# Redesigning a minibinder against a bacterial acyltransferase

The target is a bacterial acyltransferase, possibly a single domain of the full protein.

Target sequence: MVLGDNFAVHTSIKIICFNNIIFGKNVLIGWEVFIMDTAFHSIVDKKTGEDVGEVSAPIIIGDNCWIGSKVDILKGARLPNNCIVGFGSLLTKDYGFPEYCVVAGNPPKVIKMGVYRDPER

Starting minibinder sequence: RRSRDITIDVIIPPDSISEVEALADRLARQLGGKLTPRTIRKRKFGKERVYELSLRLVSRRRRRRRQ

Predicted complex (target, then binder):
Amino acid sequence: MVLGDNFAVHTSIKIICFNNIIFGKNVLIGWEVFIMDTAFHSIVDKKTGEDVGEVSAPIIIGDNCWIGSKVDILKGARLPNNCIVGFGSLLTKDYGFPEYCVVAGNPPKVIKMGVYRDPER
Amino acid sequence: RRSRDITIDVIIPPDSISEVEALADRLARQLGGKLTPRTIRKRKFGKERVYELSLRLVSRRRRRRRQ
Repeated sequence: MVLGDNFAVHTSIKIICFNNIIFGKNVLIGWEVFIMDTAFHSIVDKKTGEDVGEVSAPIIIGDNCWIGSKVDILKGARLPNNCIVGFGSLLTKDYGFPEYCVVAGNPPKVIKMGVYRDPER
Repeated sequence: RRSRDITIDVIIPPDSISEVEALADRLARQLGGKLTPRTIRKRKFGKERVYELSLRLVSRRRRRRRQ
């Protein structure tokens, strides 16, 4: 697990890191955020009896990101620099979000462009 | 207990205890509070050997702003 400078958390965070979780600089985390880079168990193909996909995958949160409260971030999720994640969102993969946006929901979608949190304020 | 207390729970399979201790120290410094108490326990989590790190930071800062 890697932490950039000025990592900030409100009240509580839970982290399960079996692969790798990377936080950029000036990341702000709301309360009751849960971050987990593993599913713990394989998914099995009904026809072949073989494992499908990977059990664990890295999570990467870019510089100056603001993670809203009660956000869940699961294996393989990626946020570019200067993103805001709305309250109660569920991130389950890399959605290819652009920089300087607000994303929200389950599944998460870009709801606003051209905005950011100023880490100096 | 005050509403500004911060709780951080991390389950991580690092290569050594020194890495877990360094992580705990970085978290305490970056969050700007006094670290009391800190618990690092060696555990099994499924078939994995892991460290469970639980931090509680107590702050005396006045409530002025929230993000």

The structures and binding outcomes described here were all generated by a structure prediction model, and none was measured in a laboratory.

## Trial 1: Ile6→Thr, Glu48→Phe, Gln67→Tyr

These three mutations left predicted affinity about level with the starting design, which stayed the running best. Ile6, on the binder's first strand, lay against the target's Val9 and Thr11, and Thr6 met the same pair. On the third strand, Glu48 rested against the target's Phe18, while Phe48 reached both Phe18 and Phe40. Residue 67, in the terminal loop, had no lasting contact either way. The added aromatic contact may have offset the smaller, more polar Thr6, but the trial cannot separate them.

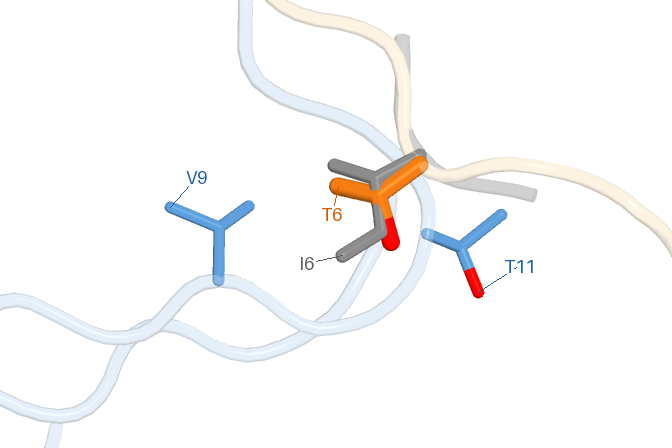
Ile6→Thr beside the target's Val9 and Thr11, with the old side chain in gray, the new one in orange and the target residues in blue. These views use one predicted model apiece and draw its polar contacts as dashes; the text follows the consensus of the predictions, so the two can differ.

## Trial 2: Val10→Asp, Leu27→Ile, Phe45→Tyr

With this trio, the design was predicted to bind far more weakly, and none of it was kept. In the running best, Val10 on the first strand covered the target's Ile15, Leu27 on the helix covered Leu3, and Phe45 on the second strand met Phe40. The model gave no dependable placement for the variant, so its new contacts cannot be read. Asp10 would put a negative charge where a nonpolar side chain had faced Ile15, which is a plausible cause, though not an isolated one.

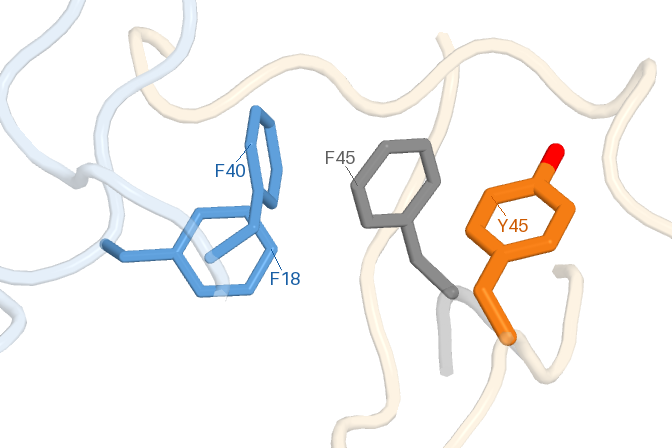
Phe45→Tyr near the target's Phe18 and Phe40, with the variant laid onto the earlier design's pose.

## Trial 3: Asp9→Arg, Arg43→Ile, Phe45→Leu

The modelled interaction got weaker, and the running best was unchanged. Asp9 sits on the first strand, where its backbone hydrogen-bonded with the backbone of the target's Ile13 and Ile15. Phe45 again faced Phe40, and Arg43 had no steady partner. Once more the variant's pose was too uncertain to interpret. Reversing the charge at position 9 and losing the aromatic ring at 45 are both possible causes.

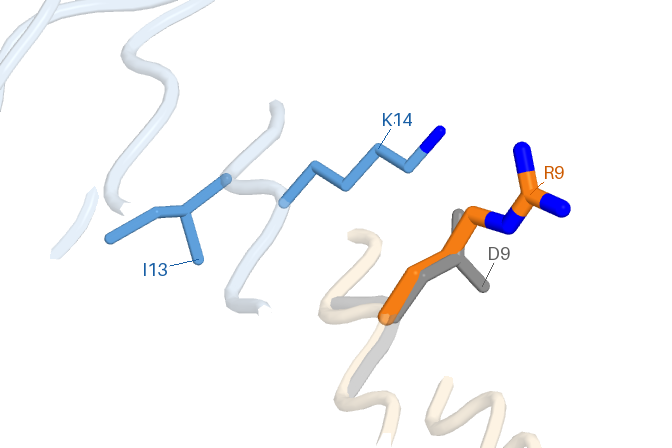
Asp9→Arg on the binder's first strand, with the target's Ile13 and Lys14.

## Trial 4: Thr7→Asn, Leu31→Met

Predicted affinity barely moved, so neither mutation was adopted. Thr7, on the first strand, hydrogen-bonded through its backbone with the backbone of the target's Thr11 and Ile13, and Asn7 did the same. On the helix, Leu31 sat against Phe7, and Met31 touched Val9 as well. Both changes swapped like for like, polar for polar and nonpolar for nonpolar, which probably explains the small effect.

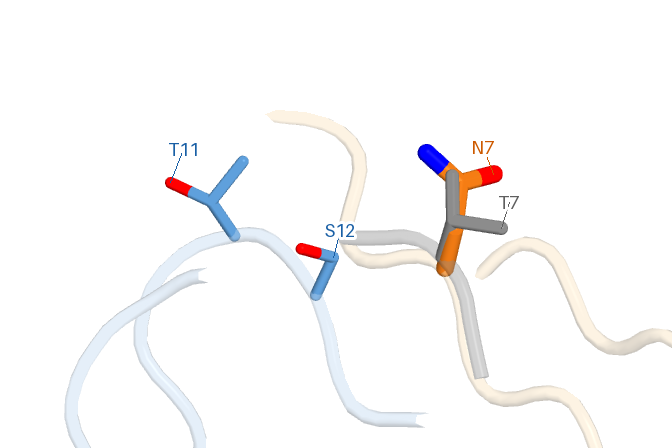
Thr7→Asn on the first strand, with the target's Thr11 and Ser12.

## Trial 5: Pro13→Trp, Glu48→Trp, Gln67→Val

This set was expected neither to help nor to hurt noticeably, and the running best stood. Pro13, at the end of the first strand, had touched only the target's Phe18, whereas Trp13 spread over Ile16, Cys17, Phe18 and Phe40. Trp48 moved from Phe18 to Phe40, and the binder's Val50 lost its own contact with Phe18. Arg26 gained one with Leu3, and residue 67 remained free. The new aromatic contacts may have been balanced by the ones given up around Phe18.

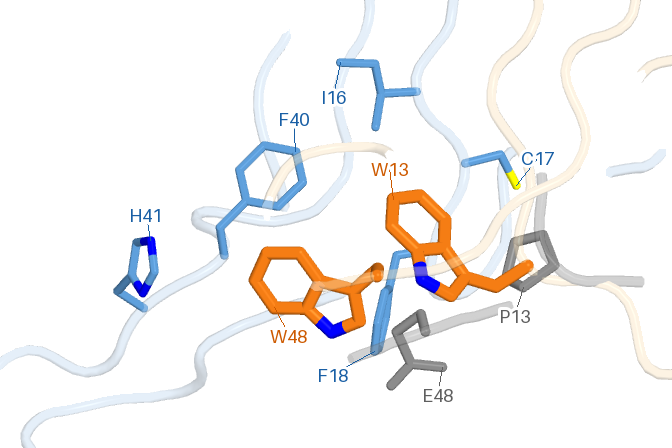
Pro13→Trp and Glu48→Trp, with the target's Ile16, Cys17, Phe18, Phe40 and His41.

## Trial 6: Pro13→Ile, Arg63→Ile

Here predicted affinity rose, and both mutations were carried forward in a new running best. Ile13 kept the contact with the target's Phe18 and added a backbone-to-backbone hydrogen bond with Cys17. Proline's ring restricts backbone hydrogen bonding and isoleucine has no such limit, so this change probably contributed. On the helix, the binder's Arg26 now hydrogen-bonded to the backbone of Leu3, lay against that residue and formed a salt bridge with Asp5. Residue 63, in the terminal loop, made no steady contact before or after.

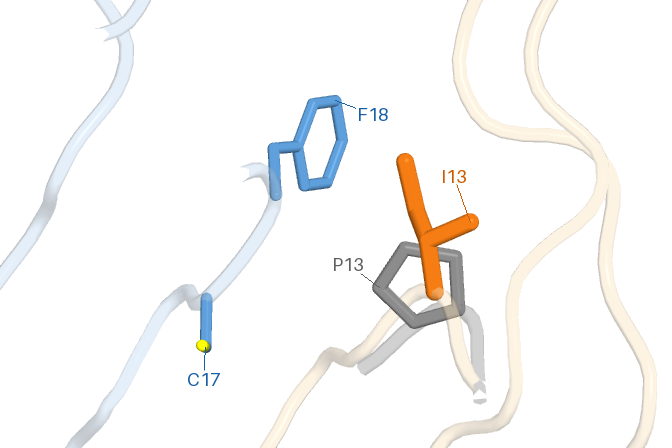
Pro13→Ile at the end of the first strand, with the target's Cys17 and Phe18.

## Trial 7: Ile6→His, Val10→Met, Ile12→Trp

The altered strand was predicted to bind much more weakly, and the running best did not change. All three residues lie on the first strand, where Ile6 met the target's Val9, Val10 met Ile15 and Ile12 met Cys17. The model did not settle on a reliable pose for the replacements. One possible reason is that a polar histidine and a bulky tryptophan suit this row less well than compact nonpolar side chains, but the three changes were not separated.

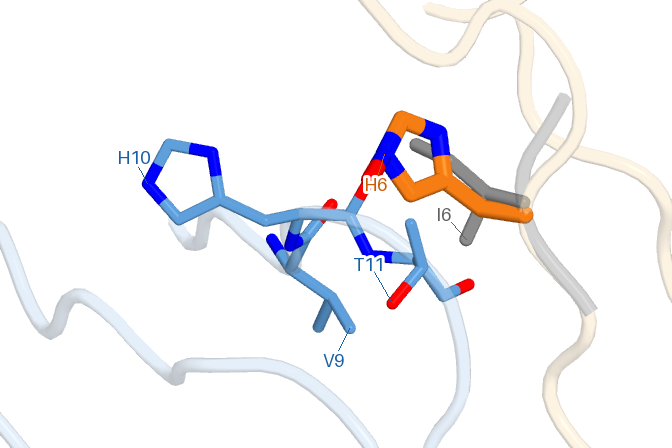
Ile6→His on the first strand, with the target's Val9, His10 and Thr11.

## Trial 8: Arg26→Phe, Gln30→Met, Arg64→Glu

A large loss of predicted affinity followed, and all three were dropped. On the helix, Arg26 had hydrogen-bonded to the backbone of the target's Leu3 and paired with the charge of Asp5. One turn along, Gln30 had hydrogen-bonded to the backbone of Gly4, Asn6 and Phe7, while also lying against Asp5 and Phe7. Arg64, in the terminal loop, had no lasting contact. The variant's own pose was unreliable, but phenylalanine and methionine side chains cannot replace those polar contacts, which probably hurt.

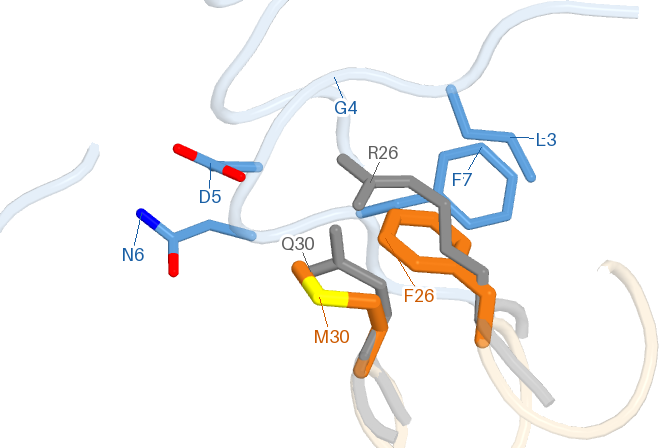
Arg26→Phe and Gln30→Met on the helix, with the target's Leu3, Gly4, Asp5, Asn6 and Phe7.

## Trial 9: Ile8→Val, Leu35→Ile, Glu48→His

This combination was predicted to bind more tightly, and it became the running best with all three mutations retained. Val8, on the first strand, still covered the target's Ile13, and His48, on the third, still faced Phe18. Residue 35, in a loop, touched nothing steadily. The earlier Ile63 now reached His10. These contacts explain little of the gain, though replacing a charged glutamate with an aromatic histidine beside Phe18 may have helped.

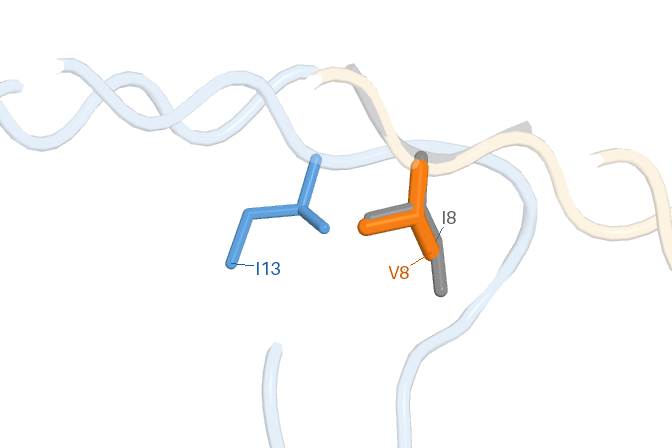
Ile8→Val on the first strand, with the target's Ile13.

## Trial 10: Gly46→Glu, Arg61→Lys, Arg66→Phe

Predicted affinity improved again, and the running best took on all three changes. Glu46, in the loop between the second and third strands, lay against the target's Phe40 and hydrogen-bonded to His41, where glycine had made no steady contact. In the terminal loop, Arg66 had only brushed Arg121, while Phe66 settled against His10, Leu28, Ile29 and Gly30. Residue 61 stayed free. The binder's Arg4 also gained hydrogen bonds to the backbone of Val9 and His10. A nonpolar ring probably suits the surface around Leu28 and Ile29 better than a charge does.

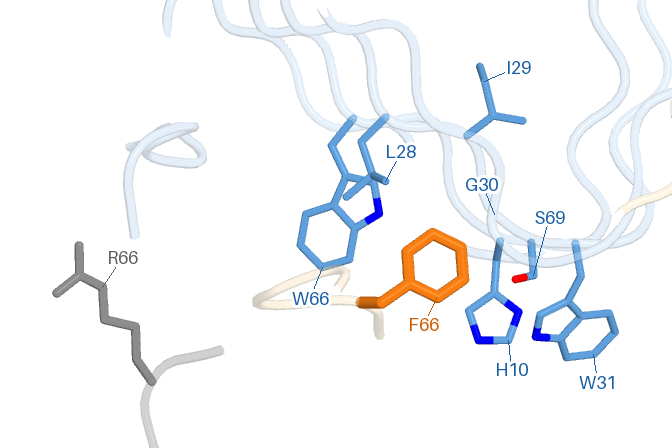
Arg66→Phe, with the old binder laid onto the new pose, near the target's His10, Leu28, Ile29, Gly30, Trp31, Trp66 and Ser69.

## Trial 11: Ile6→Arg, Lys44→Ile

The modelled interaction became far weaker, so the running best was left as it was. Arg6 hydrogen-bonded to the backbone of the target's Val9 and touched His10 and Thr11, but the binder's Arg4 lost its contacts with Val9 and His10. Residue 44, on the second strand, had no steady partner in either version. Two positive side chains competing for the same small area could explain the exchange, which gained one polar contact and lost others.

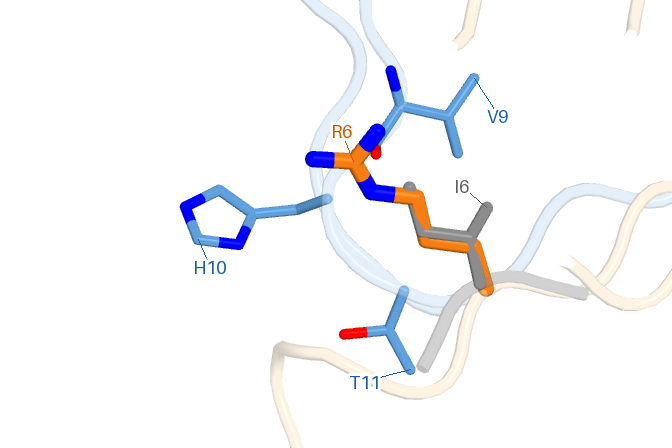
Ile6→Arg on the first strand, with the target's Val9, His10 and Thr11.

## Trial 12: Leu23→Met, Gln30→Val, Phe45→Ile

Computed binding dropped steeply, and nothing was carried forward. Val30 still touched the target's Phe7 but lost the hydrogen bonds to the backbone of Gly4, Asn6 and Phe7. Ile45 kept Phe40 and let go of Ile16, while Met23, on the helix, remained against Met1. Elsewhere, the binder's Leu27 lost Phe7, Arg4 lost Thr11, and Val10 picked up Met1. Valine's nonpolar side chain cannot form glutamine's hydrogen bonds, which is the clearest likely cost among the three.

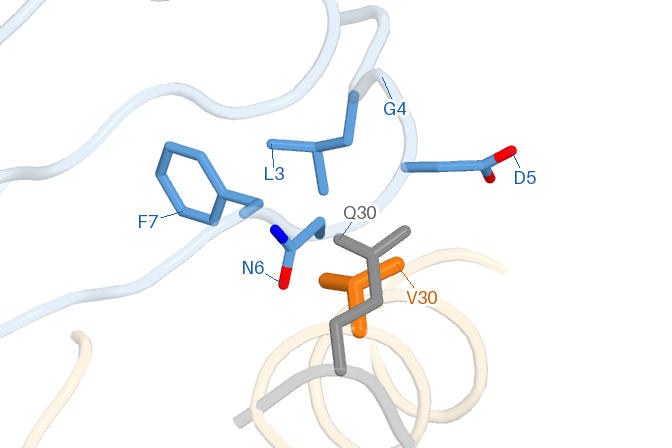
Gln30→Val on the helix, with the target's Leu3, Gly4, Asp5, Asn6 and Phe7.

## Trial 13: Asp5→Ser, His48→Val, Val50→Ala

This variant was expected to bind less well than the running best, which was retained. Residue 5, near the start of the first strand, only grazed the target's His10 and Thr11 in both versions. Val48 stayed against Phe18, but Ala50, beside it on the third strand, no longer reached that ring. The binder's Ile6 also lost Thr11, although Arg64 gained a hydrogen bond to the backbone of Arg121. Alanine's small size probably left Phe18 less well covered.

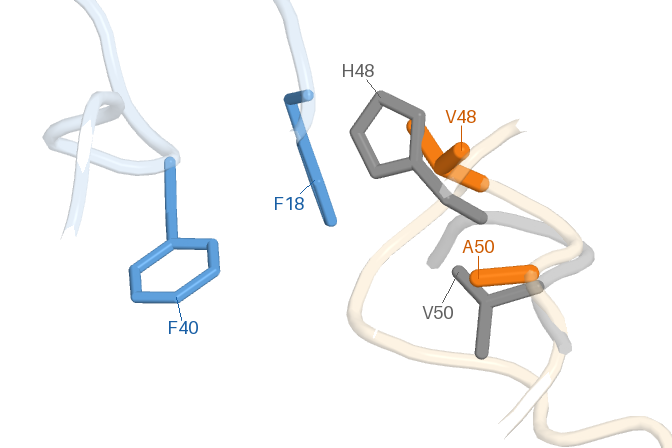
His48→Val and Val50→Ala on the third strand, with the target's Phe18 and Phe40.

## Trial 14: Leu27→Val, Arg64→Gly

Predicted affinity fell sharply, and both mutations were set aside. Leu27, on the helix, had filled space against the target's Leu3 and Phe7, while Arg64, in the terminal loop, had lain along Arg121. No trustworthy pose emerged for the variant. Both replacements are smaller than the originals, so lost contact area is a reasonable guess, with the blame undivided.

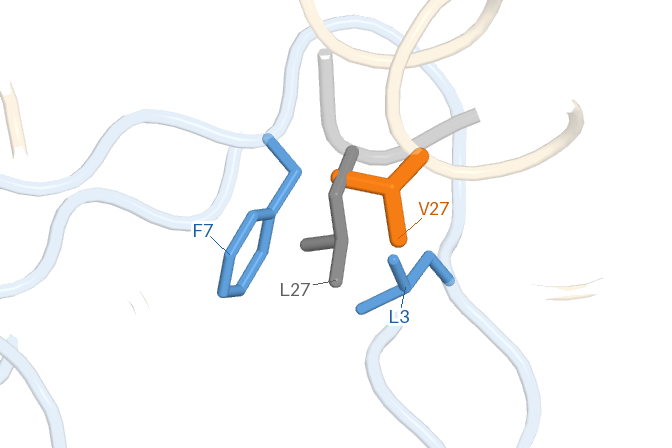
Leu27→Val on the helix, with the target's Leu3 and Phe7.

## Trial 15: Asp5→Ser, Leu31→Met, His48→Asn

The model predicted much weaker binding, and the running best held. Leu31 had touched the target's Phe7, Ala8 and Val9, but Met31 kept only Val9. Asn48 still met Phe18, and Ser5 grazed Thr11 alone. The binder's Arg4 lost its contacts with Val9 and His10, including the hydrogen bonds to their backbone. Those losses fit the result, though they cannot be assigned to one mutation. Leu31→Met had been nearly neutral in trial 4, in a different background and with a different partner.

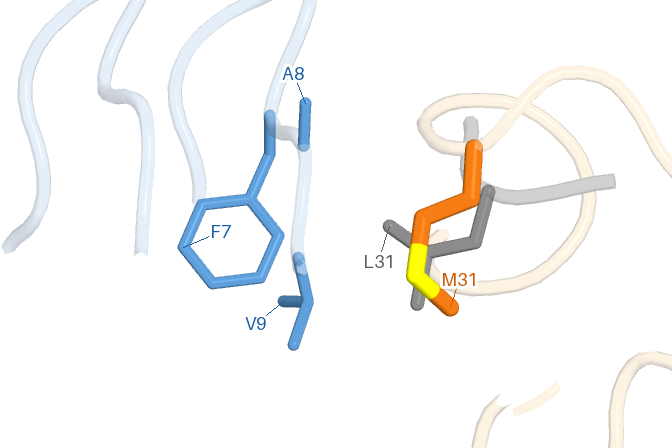
Leu31→Met on the helix, with the target's Phe7, Ala8 and Val9.

## Trial 16: Arg4→Pro, Leu31→Met, Arg64→Gly

Again the predicted interaction weakened greatly, and no mutation was kept. Arg4, on the first strand, had hydrogen-bonded to the backbone of the target's Val9 and His10 and lain against His10 and Thr11, whereas Pro4 made no steady contact. Met31 kept Ala8 and Val9 but lost Phe7. Gly64 gave up Arg121, and the binder's Ile63 lost Leu28. Proline has no polar side chain to replace arginine's hydrogen bonds, so position 4 probably bore part of the cost.

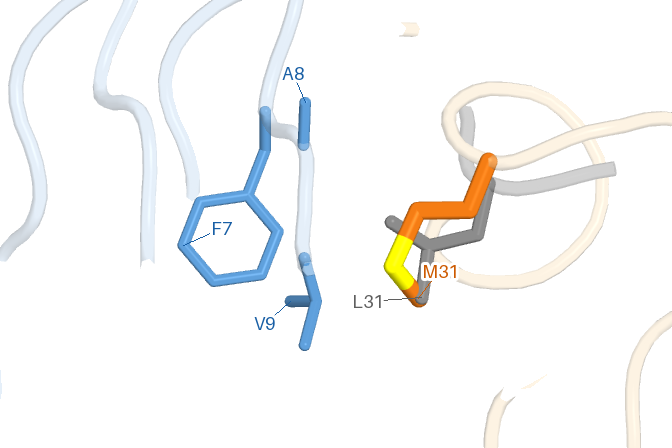
Leu31→Met on the helix, with the target's Phe7, Ala8 and Val9.

## Trial 17: Ser3→Gly, Arg26→Lys, Arg60→Thr

The design was now predicted to bind more tightly, and all three mutations entered the running best. Lys26 kept the hydrogen bond to the backbone of the target's Leu3 and the contact with that residue, but not the salt bridge with Asp5. The binder's Gln30 lost its hydrogen bond to the backbone of Asn6. Residues 3 and 60, both in loops, had no steady contact before or after. The listed contacts therefore do not explain the gain. They show only that lysine, also long and positively charged, preserved most of arginine's role.

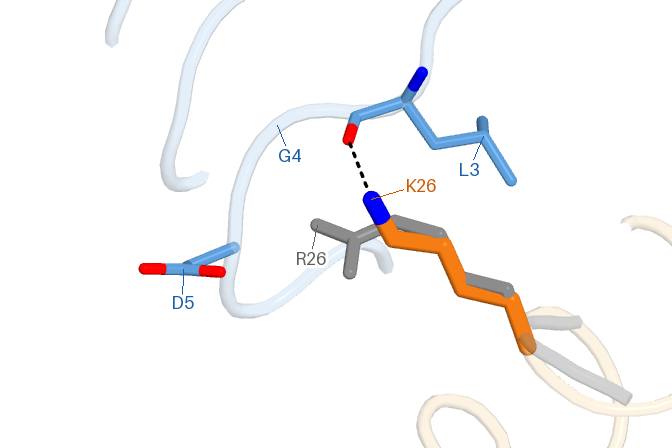
Arg26→Lys on the helix, with the target's Leu3, Gly4 and Asp5.

## Trial 18: Asp15→Leu, Gln30→Val, Val50→Ala

These changes were predicted to hurt badly, and the running best was not replaced. Val30 lost the hydrogen bonds to the backbone of the target's Gly4 and Phe7, keeping only its contact with the Phe7 side of the site. Ala50 no longer touched Phe18. The binder's Leu23 and Leu27 lost Leu3 and Phe7 respectively, while Ile11 gained Ile16. Residue 15, in a loop, was free throughout. Losing glutamine's polar group and valine's bulk probably both cost something, in unknown shares.

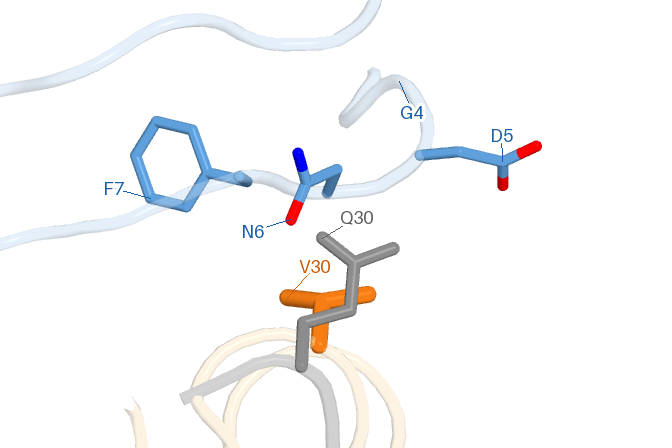
Gln30→Val on the helix, with the target's Gly4, Asp5, Asn6 and Phe7.

## The final design

The overall best was the design from trial 17, predicted to bind far more tightly than the starting design.

Final minibinder sequence: RRGRDITVDVIIIPDSISEVEALADKLARQLGGKITPRTIRKRKFEKHRVYELSLRLVSTKRIRRFQ

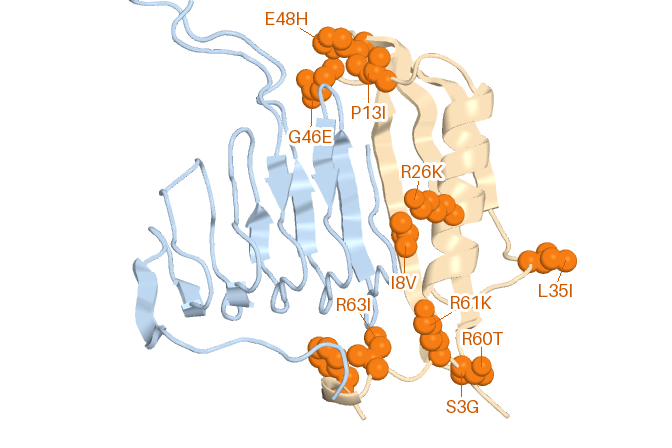
The whole final complex, with the target in pale blue, the binder in pale orange and the side chains that differ from the start as orange spheres.

## What this target wants from a binder

The predictions favor a first strand that pairs, backbone to backbone, with the target's Thr11, Ile13, Ile15 and Cys17. Its outward side chains at positions 6, 8, 10 and 12 do best compact and nonpolar. Threonine was tolerated at 6, but the sets that brought in charge, histidine or larger side chains at 6, 10 or 12 all fared much worse. Isoleucine suits position 13, and an arginine at 4 can reach the backbone near His10.

On the helix, position 30 calls for glutamine: every set that replaced it with a nonpolar residue lost heavily. Position 26 favors a long, positive side chain. Leucine looks the safest choice at 27 and 31, although methionine at 31 was once neutral.

Around Phe18 and Phe40, the predictions favor phenylalanine at 45, histidine at 48 and valine at 50. Glutamate at 46 can reach His41. In the terminal loop, nonpolar side chains at 63 and 66 suit the area around His10 and Leu28, while arginine at 64 can lie along Arg121.

Above all, the modelled results advise against putting charge into the nonpolar strand face, removing the polar group at 30, or trimming side chains that cover Leu3, Phe7 and Phe18. Because most mutations were tried in groups, these are preferences for a next design to test, not settled rules.